The surface this antibody Fv covers on Maeo_1037, a UPF0179 protein from Methanococcus aeolicus, runs from a short helix through a loop into neighbouring strands, mixing leucines with charged side chains. Every structure and binding outcome here is a computer prediction, not a measurement.

Target: MDKRITLIGSKIAKTGNEFIYCGVLEECSECRFKKICHDGLIVGKRYRIVSVRSAKHPCIAYGDGVKVIEVEPSNNFTILIESKKALEGLTLSHSDIQCNNILCKYYNLCHSEGMPEKYKIMELHEKIKCPKGNSLIKATVSTIN

Starting Fv: VH: QVQLQESGPGLVKPSQTLSLTCTVSGYSFSSGWYWHWIRQHPGKGLEWIGSIFYEGDTYYNPSLKSLVTISADTSKNQFSLKLSSVTAADTAVYYCARDWDEGQHPYYMDVWGQGTTVTVSS VL: DIQMTQSPSSVSASVGDRVTITCRASQGIPTPLAWYQQKPGKAPEPLIYEASTLQSGVPSRFSGSGSGTDFTLTISSLQPEDFATYYCQQANSFPPTFGQGTKLEIK

This is the structural model for those sequences.
């Protein structure tokens, strides 16, 4: 996999975090980091942070500055979906599971960071018994690009 | 009791658009999950045409994808099929069906309409 | 697409006989397979979901088994009302697909 260098807001610059690249902001047209921030990234594509450099740099778009990161494409990831929606090969519209229990052991699978508007189900795994009674299934999904 | 009933013209000319409506009674469209259209050609088996999810997303058989439109009118408790540019090959009995309400897996059909015959002929 | 191939295409049997109908998937699926019964002039009706779970109201003489590529529907003691065409349908992967059908005729 091709690793790429870019910059992201210092508060979200953690190894393992994922984000969707949204393109060049108008404010970035005169930025000395413009090429490093944006070259080689595809608008709408999901990336995973694989390393973070400690130095902060000023950025007009991020008030707490940015850090240099190394990223790789992240096309597939695991989430929980209502089992009644989920058929392998379908493309689903993202909808939030209504649950505020941040202490739930499944919380991060129900509220995956940087969820795309649409995703394709690549593989269905085991069903999960939700404490709130939702019928959920673990799925590997792929971003639509 | 849940009942599904297909309605529409039984005879359609080639190149025209076939248009069918499924009326749901005894059950709310919005309480279901997927709602399906399936057809059966004379002397042949069953072919899934497409489905609509209660929130509005549609899914079509890839062999028919550019020709099919499925829509819903939740205020009338109905969902509809349009198949454009029909030929004699589209002559079939057309069924609407509800996705299995009690199950935990989609794309099983538990309640079917009685079917409506559509003939495509000059 | 996953193709579903049924065999035999037709079978004649007597009341009381044991009848087995098979359905083969073109690629392995776990258990998302349904069986439907269609009587002449009527819509299909569900018999079995998930390869082996009987639909409510279906007589216990009907049973289903199998996983992977090979699935069977068995009628343990054929009754006159079992004259029908039987279809399998996979629900493992989009799009859902049906077998070609097996016509069961009573001698």
């Amino acid at each position: 996999m091709d690793k790429r260098i870019t910059l992201i807001g210092s508060k979200i610059a953690k190894t393992g975090n994922e984000f969707i690249y949204c393109g060049v902001l108008e404010e970035c047209s005169e930025c000395r980091f413009k090429k490093i921030c944006h070259d080689g990234l595809i608008v709408g594509k999901r990336y995973r942070i694989v390393s973070v450099r400690s130095a902060k740099h000023p950025c007009i778009a991020y008030g707490d500055g940015v850090k240099v990161i190394e990223v790789e494409p992240s096309n597939n990831f695991t989430i929980l979906i209502e089992s009644k929606k989920a058929l392998e090969g379908l493309t689903l519209s993202h909808s939030d599971i209504q649950c505020n229990n941040i202490l739930c052991k499944y919380y991060n699978l129900c509220h995956s960071e940087g969820m795309p508007e649409k995703y394709k189900i690549m593989e269905l795994h085991e069903k999960i018994k939700c404490p709130k009674g939702n019928s959920l299934i673990k799925a590997t999904v792929s971003t639509i690009n | 009791q849940v009942q599904l009933q297909e309605s529409g013209p039984g005879l359609v000319k080639p190149s025209q658009t076939l248009s069918l409506t499924c009326t749901v009674s005894g059950y709310s469209f919005s309480s279901g999950w997927y709602w399906h259209w399936i057809r059966q050609h004379p002397g042949k088996g069953l072919e899934w045409i497409g489905s609509i999810f209660y929130e509005g997303d549609t899914y079509y058989n890839p062999s028919l994808k550019s020709l099919v439109t499925i829509s819903a009118d939740t205020s009338k408790n109905q969902f509809s099929l349009k198949l454009s540019s029909v030929t004699a090959a589209d002559t079939a009995v057309y069924y609407c069906a509800r996705d299995w309400d009690e199950g935990q897996h989609p794309y099983y059909m538990d309640v079917w309409g009685q079917g409506t015959t559509v003939t495509v002929s000059s | 697409d996953i193709q579903m191939t049924q065999s035999p295409s037709s079978v004649s049997a007597s009341v009381g006989d044991r009848v087995t109908i098979t359905c083969r998937a073109s690629q392995g699926i776990p258990t998302p397979l349904a069986w439907y019964q269609q009587k002449p002039g009527k819509a299909p009706e569900p018999l079995i979901y998930e390869a082996s779970t009987l639909q409510s109201g279906v007589p216990s003489r009907f049973s289903g088994s199998g996983s992977g590529t090979d699935f069977t529907l068995t009628i343990s003691s054929l009754q006159p009302e079992d004259f029908a065409t039987y279809y399998c349908q996979q629900a493992n992967s989009f799009p859902p697909t049906f077998g070609q059908g097996t016509k069961l005729e009573i001698k």

HC and LC mark the antibody's heavy and light chains, each numbered sequentially, and residues without either label belong to the target. Each round makes a substitution in the parent sequence, the best design so far.

## Round 1: LC P30→Q

Q: How would LC P30→Q change the interaction with the target?

A: It is predicted to weaken it. This CDR-L1 proline has no lasting contact with the target, and the glutamine variant cannot be placed reliably, so contacts don't explain the drop.

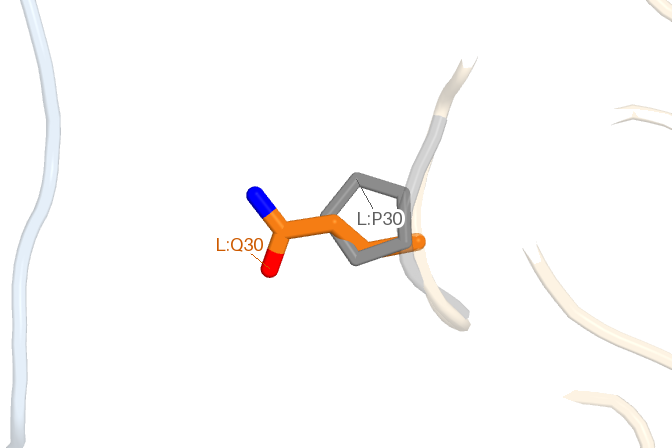
LC P30→Q, with the old side chain gray and the new one orange; target residues, blue in these close-ups, are too distant to appear. Dashes in these pictures mark polar contacts in a single prediction; the text counts only contacts that most of the models share.

## Round 2: LC P30→R

Q: Does binding get better or worse with LC P30→R?

A: Better, the prediction says. Unlike proline, arginine reaches the target, forming a salt bridge with E88 and a hydrogen bond to the L124 backbone. Its length and charge probably outweigh the loss of a backbone hydrogen bond from HC G103 to K84. This becomes the parent sequence.

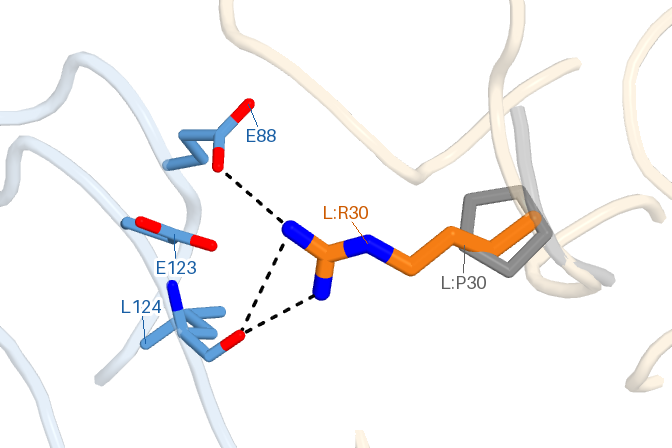
LC P30→R with target E88, E123 and L124.

## Round 3: HC Q104→D

Q: Is HC Q104→D tolerated without loss of affinity?

A: Yes, with predicted affinity about unchanged. This CDR-H3 glutamine hydrogen bonds to S135 and, through its backbone, to S83 and K127. Aspartate instead lies against K127 in a salt bridge, while HC G103 regains its bond to K84. The trade looks even, and glutamine stays.

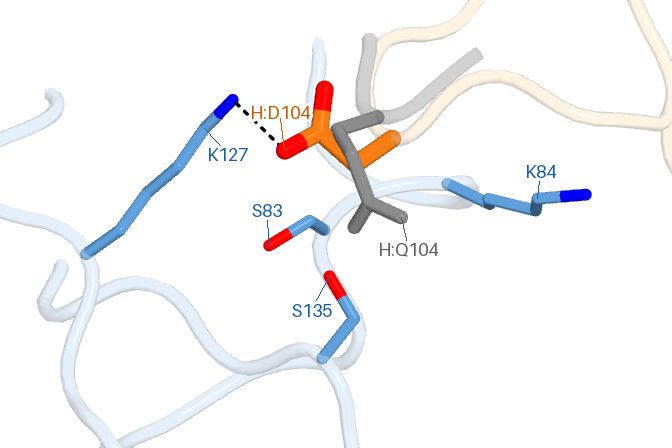
HC Q104→D with target S83, K84, K127 and S135.

## Round 4: HC Y107→N

Q: What would HC Y107→N do to the interaction?

A: It is expected to weaken it greatly. The CDR-H3 tyrosine rests against L87 in the target's loop, and with asparagine no dependable binding arrangement emerges. A small polar side chain is probably poor cover for that leucine.

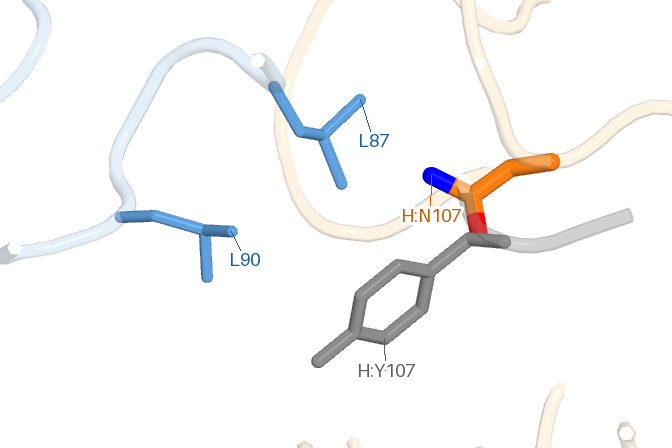
HC Y107→N with target L87 and L90.

## Round 5: HC P106→S

Q: Is binding better or worse with HC P106→S?

A: Far worse, as modelled. This CDR-H3 proline nestles against K84, A86 and L87, where helix becomes loop. The serine variant's placement is uncertain, perhaps because it gives up both a nonpolar surface and a backbone restraint.

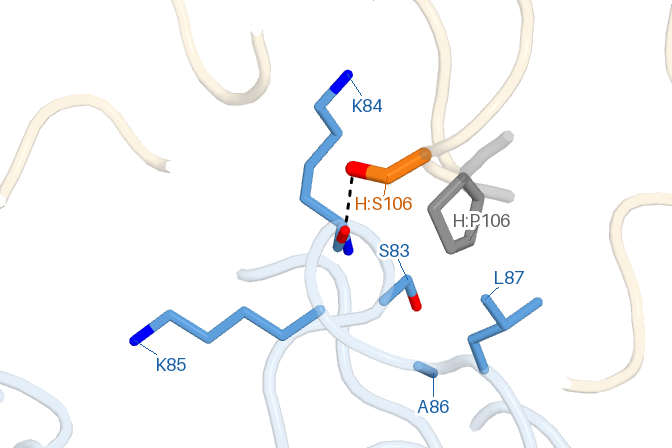
HC P106→S with target S83 through L87.

## Round 6: LC R30→Y

Q: Can the design take LC R30→Y without losing affinity?

A: No, predicted affinity falls sharply. Arginine engages E88 and the L124 backbone, whereas the tyrosine variant yields no trustworthy complex. Losing the positive charge is a plausible cause, and the rigid ring may also fit poorly.

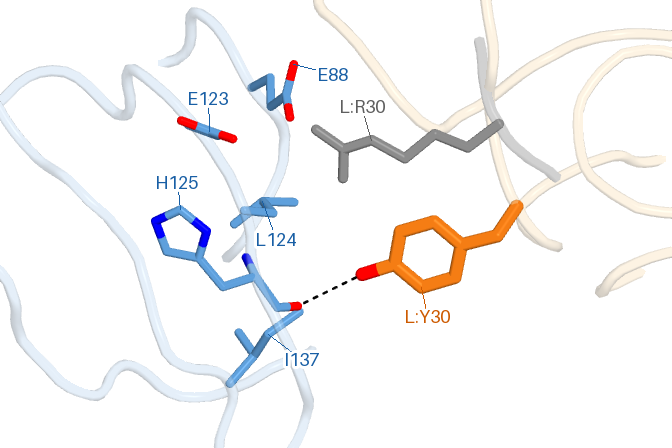
LC R30→Y with target E88, L124, H125 and I137.

## Round 7: LC N92→K

Q: How would LC N92→K affect the interaction?

A: It is predicted to strengthen it. The CDR-L3 asparagine only grazes L87 and E88, while the longer, positive lysine forms a salt bridge with E88, the likely source of the gain. LC S93 also settles against E88, and HC G103 recovers its bond to K84. Lysine joins LC R30 in the parent sequence.

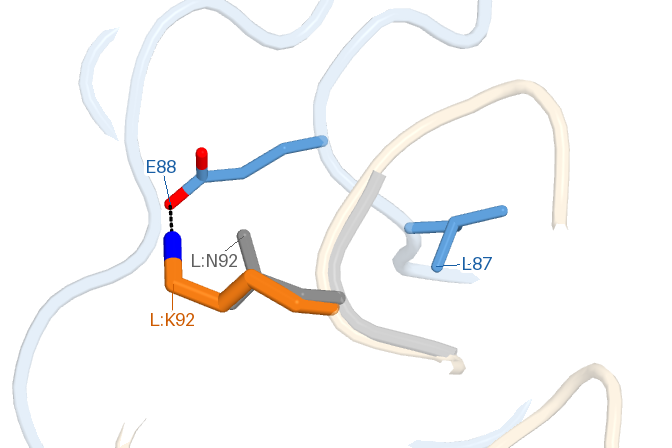
LC N92→K with target L87 and E88.

## Round 8: HC P106→V

Q: With the HC P106→V variant, does binding to the target get worse or better?

A: Much worse, by prediction. Valine keeps proline's contacts with K84 and L87 but misses A86. Salt bridges appear from HC E55 to K85 and HC D99 to K84, along with a hydrogen bond from HC Q104 to K127. Meanwhile HC W33 loses K85, HC Y34 loses L90, and HC D57 loses target S93. Since serine also fares badly, proline's shape seems to matter beyond being nonpolar.

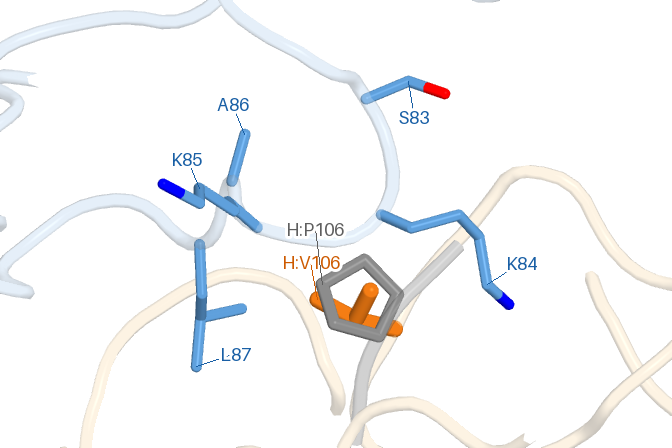
HC P106→V with target S83 through L87.

## Round 9: LC P32→M

Q: Is LC P32→M tolerated with affinity intact?

A: Yes, computed affinity stays about level. Neither proline nor methionine makes consistent contact from this CDR-L1 position. Hydrogen bonds appear elsewhere, including LC R30 to the L124 backbone and LC S93 to E88, without evident benefit. The parent sequence stands.

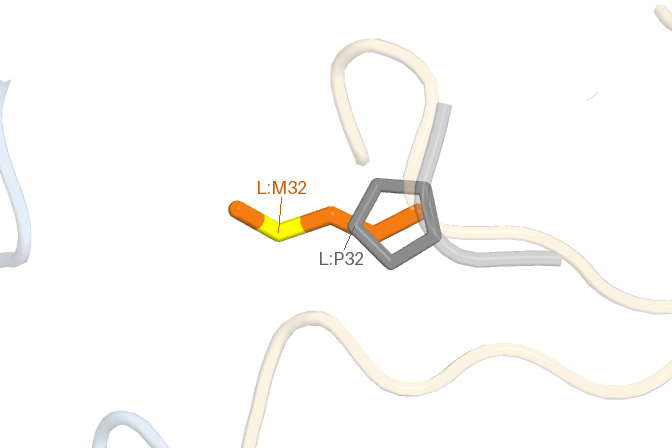
LC P32→M, with no target residue near enough to draw.

## Round 10: LC P32→F

Q: How would LC P32→F alter the interaction?

A: Little change is predicted. Phenylalanine, like proline, finds no stable partner on the target. Other contacts shift much as with methionine, though HC Q104 also loses its backbone bond to K127. The substitution is not kept.

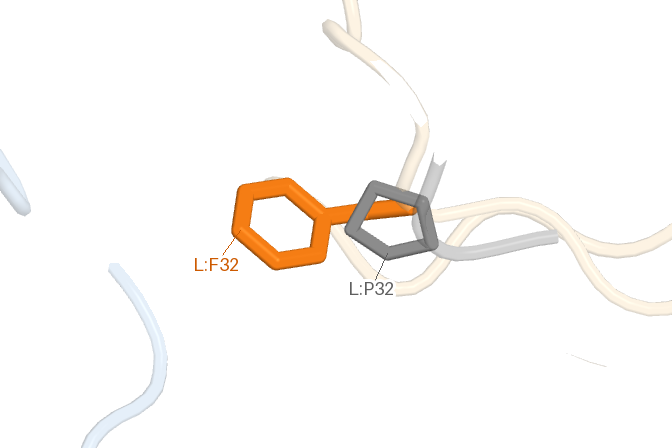
LC P32→F, with no target residue near enough to draw.

## Round 11: LC P32→W

Q: Does binding improve or decline with LC P32→W?

A: It improves slightly in the prediction. Tryptophan leans on L124, in a target strand, suggesting that its larger ring system spans a gap that proline, methionine and phenylalanine cannot. LC R30 gains a hydrogen bond to the H125 backbone, and LC S93 trades packing against E88 for a hydrogen bond. Tryptophan is carried forward.

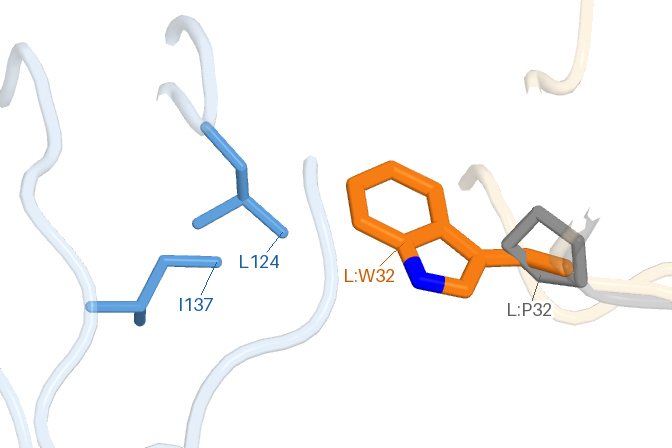
LC P32→W with target L124 and I137.

## Round 12: HC Y107→M

Q: Does affinity hold with HC Y107→M?

A: Yes, modelled affinity is about the same. Tyrosine now touches L87 and L90, and methionine keeps only L87. HC W33 also loses K85 and LC F94 loses L87, while HC Q104 gains a backbone bond to S83. Set beside asparagine, this suggests that a sizeable hydrophobic side chain suffices. The parent sequence keeps tyrosine.

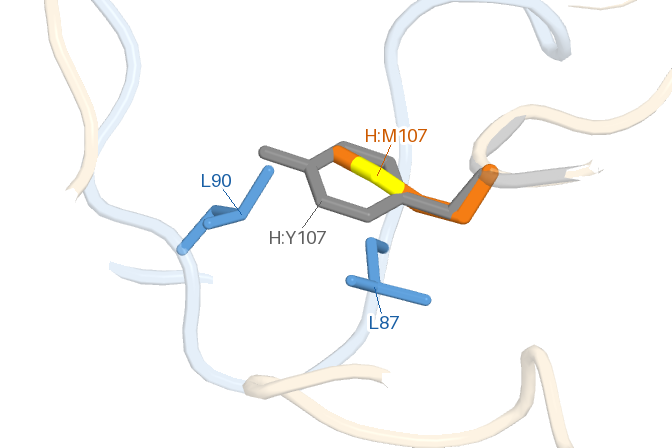
HC Y107→M with target L87 and L90.

## Round 13: HC Y107→F

Q: What would HC Y107→F do to the interaction?

A: It is expected to leave it much as it is. Phenylalanine covers both L87 and L90, although LC F94 slips off L87. Tyrosine's hydroxyl appears dispensable, but removing it gains nothing, so it remains.

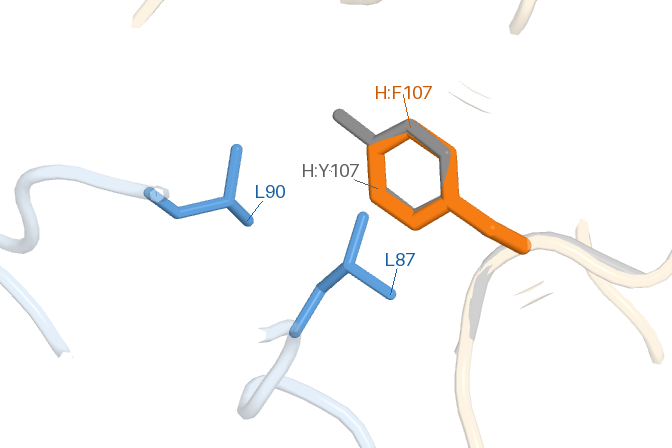
HC Y107→F with target L87 and L90.

## Round 14: HC D101→W

Q: Is binding better or worse with HC D101→W?

A: Most likely neither, as computed. Both residues hydrogen bond to K84 through the CDR-H3 backbone, which may explain why the side chain matters little. HC W100 and HC G103 lose their bonds to K84, and LC R30 its bond to H125, at no clear cost. Aspartate stays.

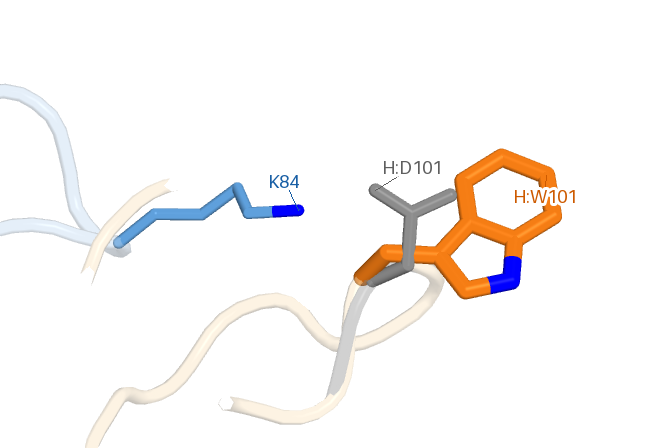
HC D101→W with target K84.

## What this target wants

The best design is LC P30→R + LC P32→W + LC N92→K. Its predicted binding is far better than that of the starting Fv, and its interface is modelled with moderate confidence.

Final Fv: VH: QVQLQESGPGLVKPSQTLSLTCTVSGYSFSSGWYWHWIRQHPGKGLEWIGSIFYEGDTYYNPSLKSLVTISADTSKNQFSLKLSSVTAADTAVYYCARDWDEGQHPYYMDVWGQGTTVTVSS VL: DIQMTQSPSSVSASVGDRVTITCRASQGIRTWLAWYQQKPGKAPEPLIYEASTLQSGVPSRFSGSGSGTDFTLTISSLQPEDFATYYCQQAKSFPPTFGQGTKLEIK

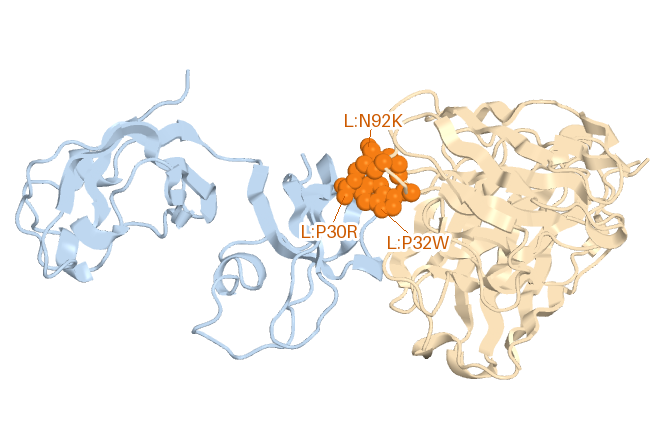
The final complex, with the target pale blue, the binder pale orange and the side chains that differ from the start as orange spheres.

The predictions favor nonpolar cover for L87 and L90. That means proline at HC 106, which also fits against K84 and A86, and a large hydrophobic residue at HC 107, whether tyrosine, phenylalanine or methionine. HC Y34, HC Y59 and LC F94 add to that cover, and HC W33 and HC F53 lie against the helix, though none of these five is varied here. The CDR-H3 backbone holds K84, with some side-chain freedom at HC 101 and HC 104.

On the light chain, the predictions favor long, positive side chains near E88. In the final model LC K92 makes the salt bridge, while LC R30 bonds to the H125 backbone. Tryptophan at LC 32 adds a little, apparently by reaching L124. The choices to avoid are serine or valine at HC 106, asparagine at HC 107, and glutamine or tyrosine at LC 30.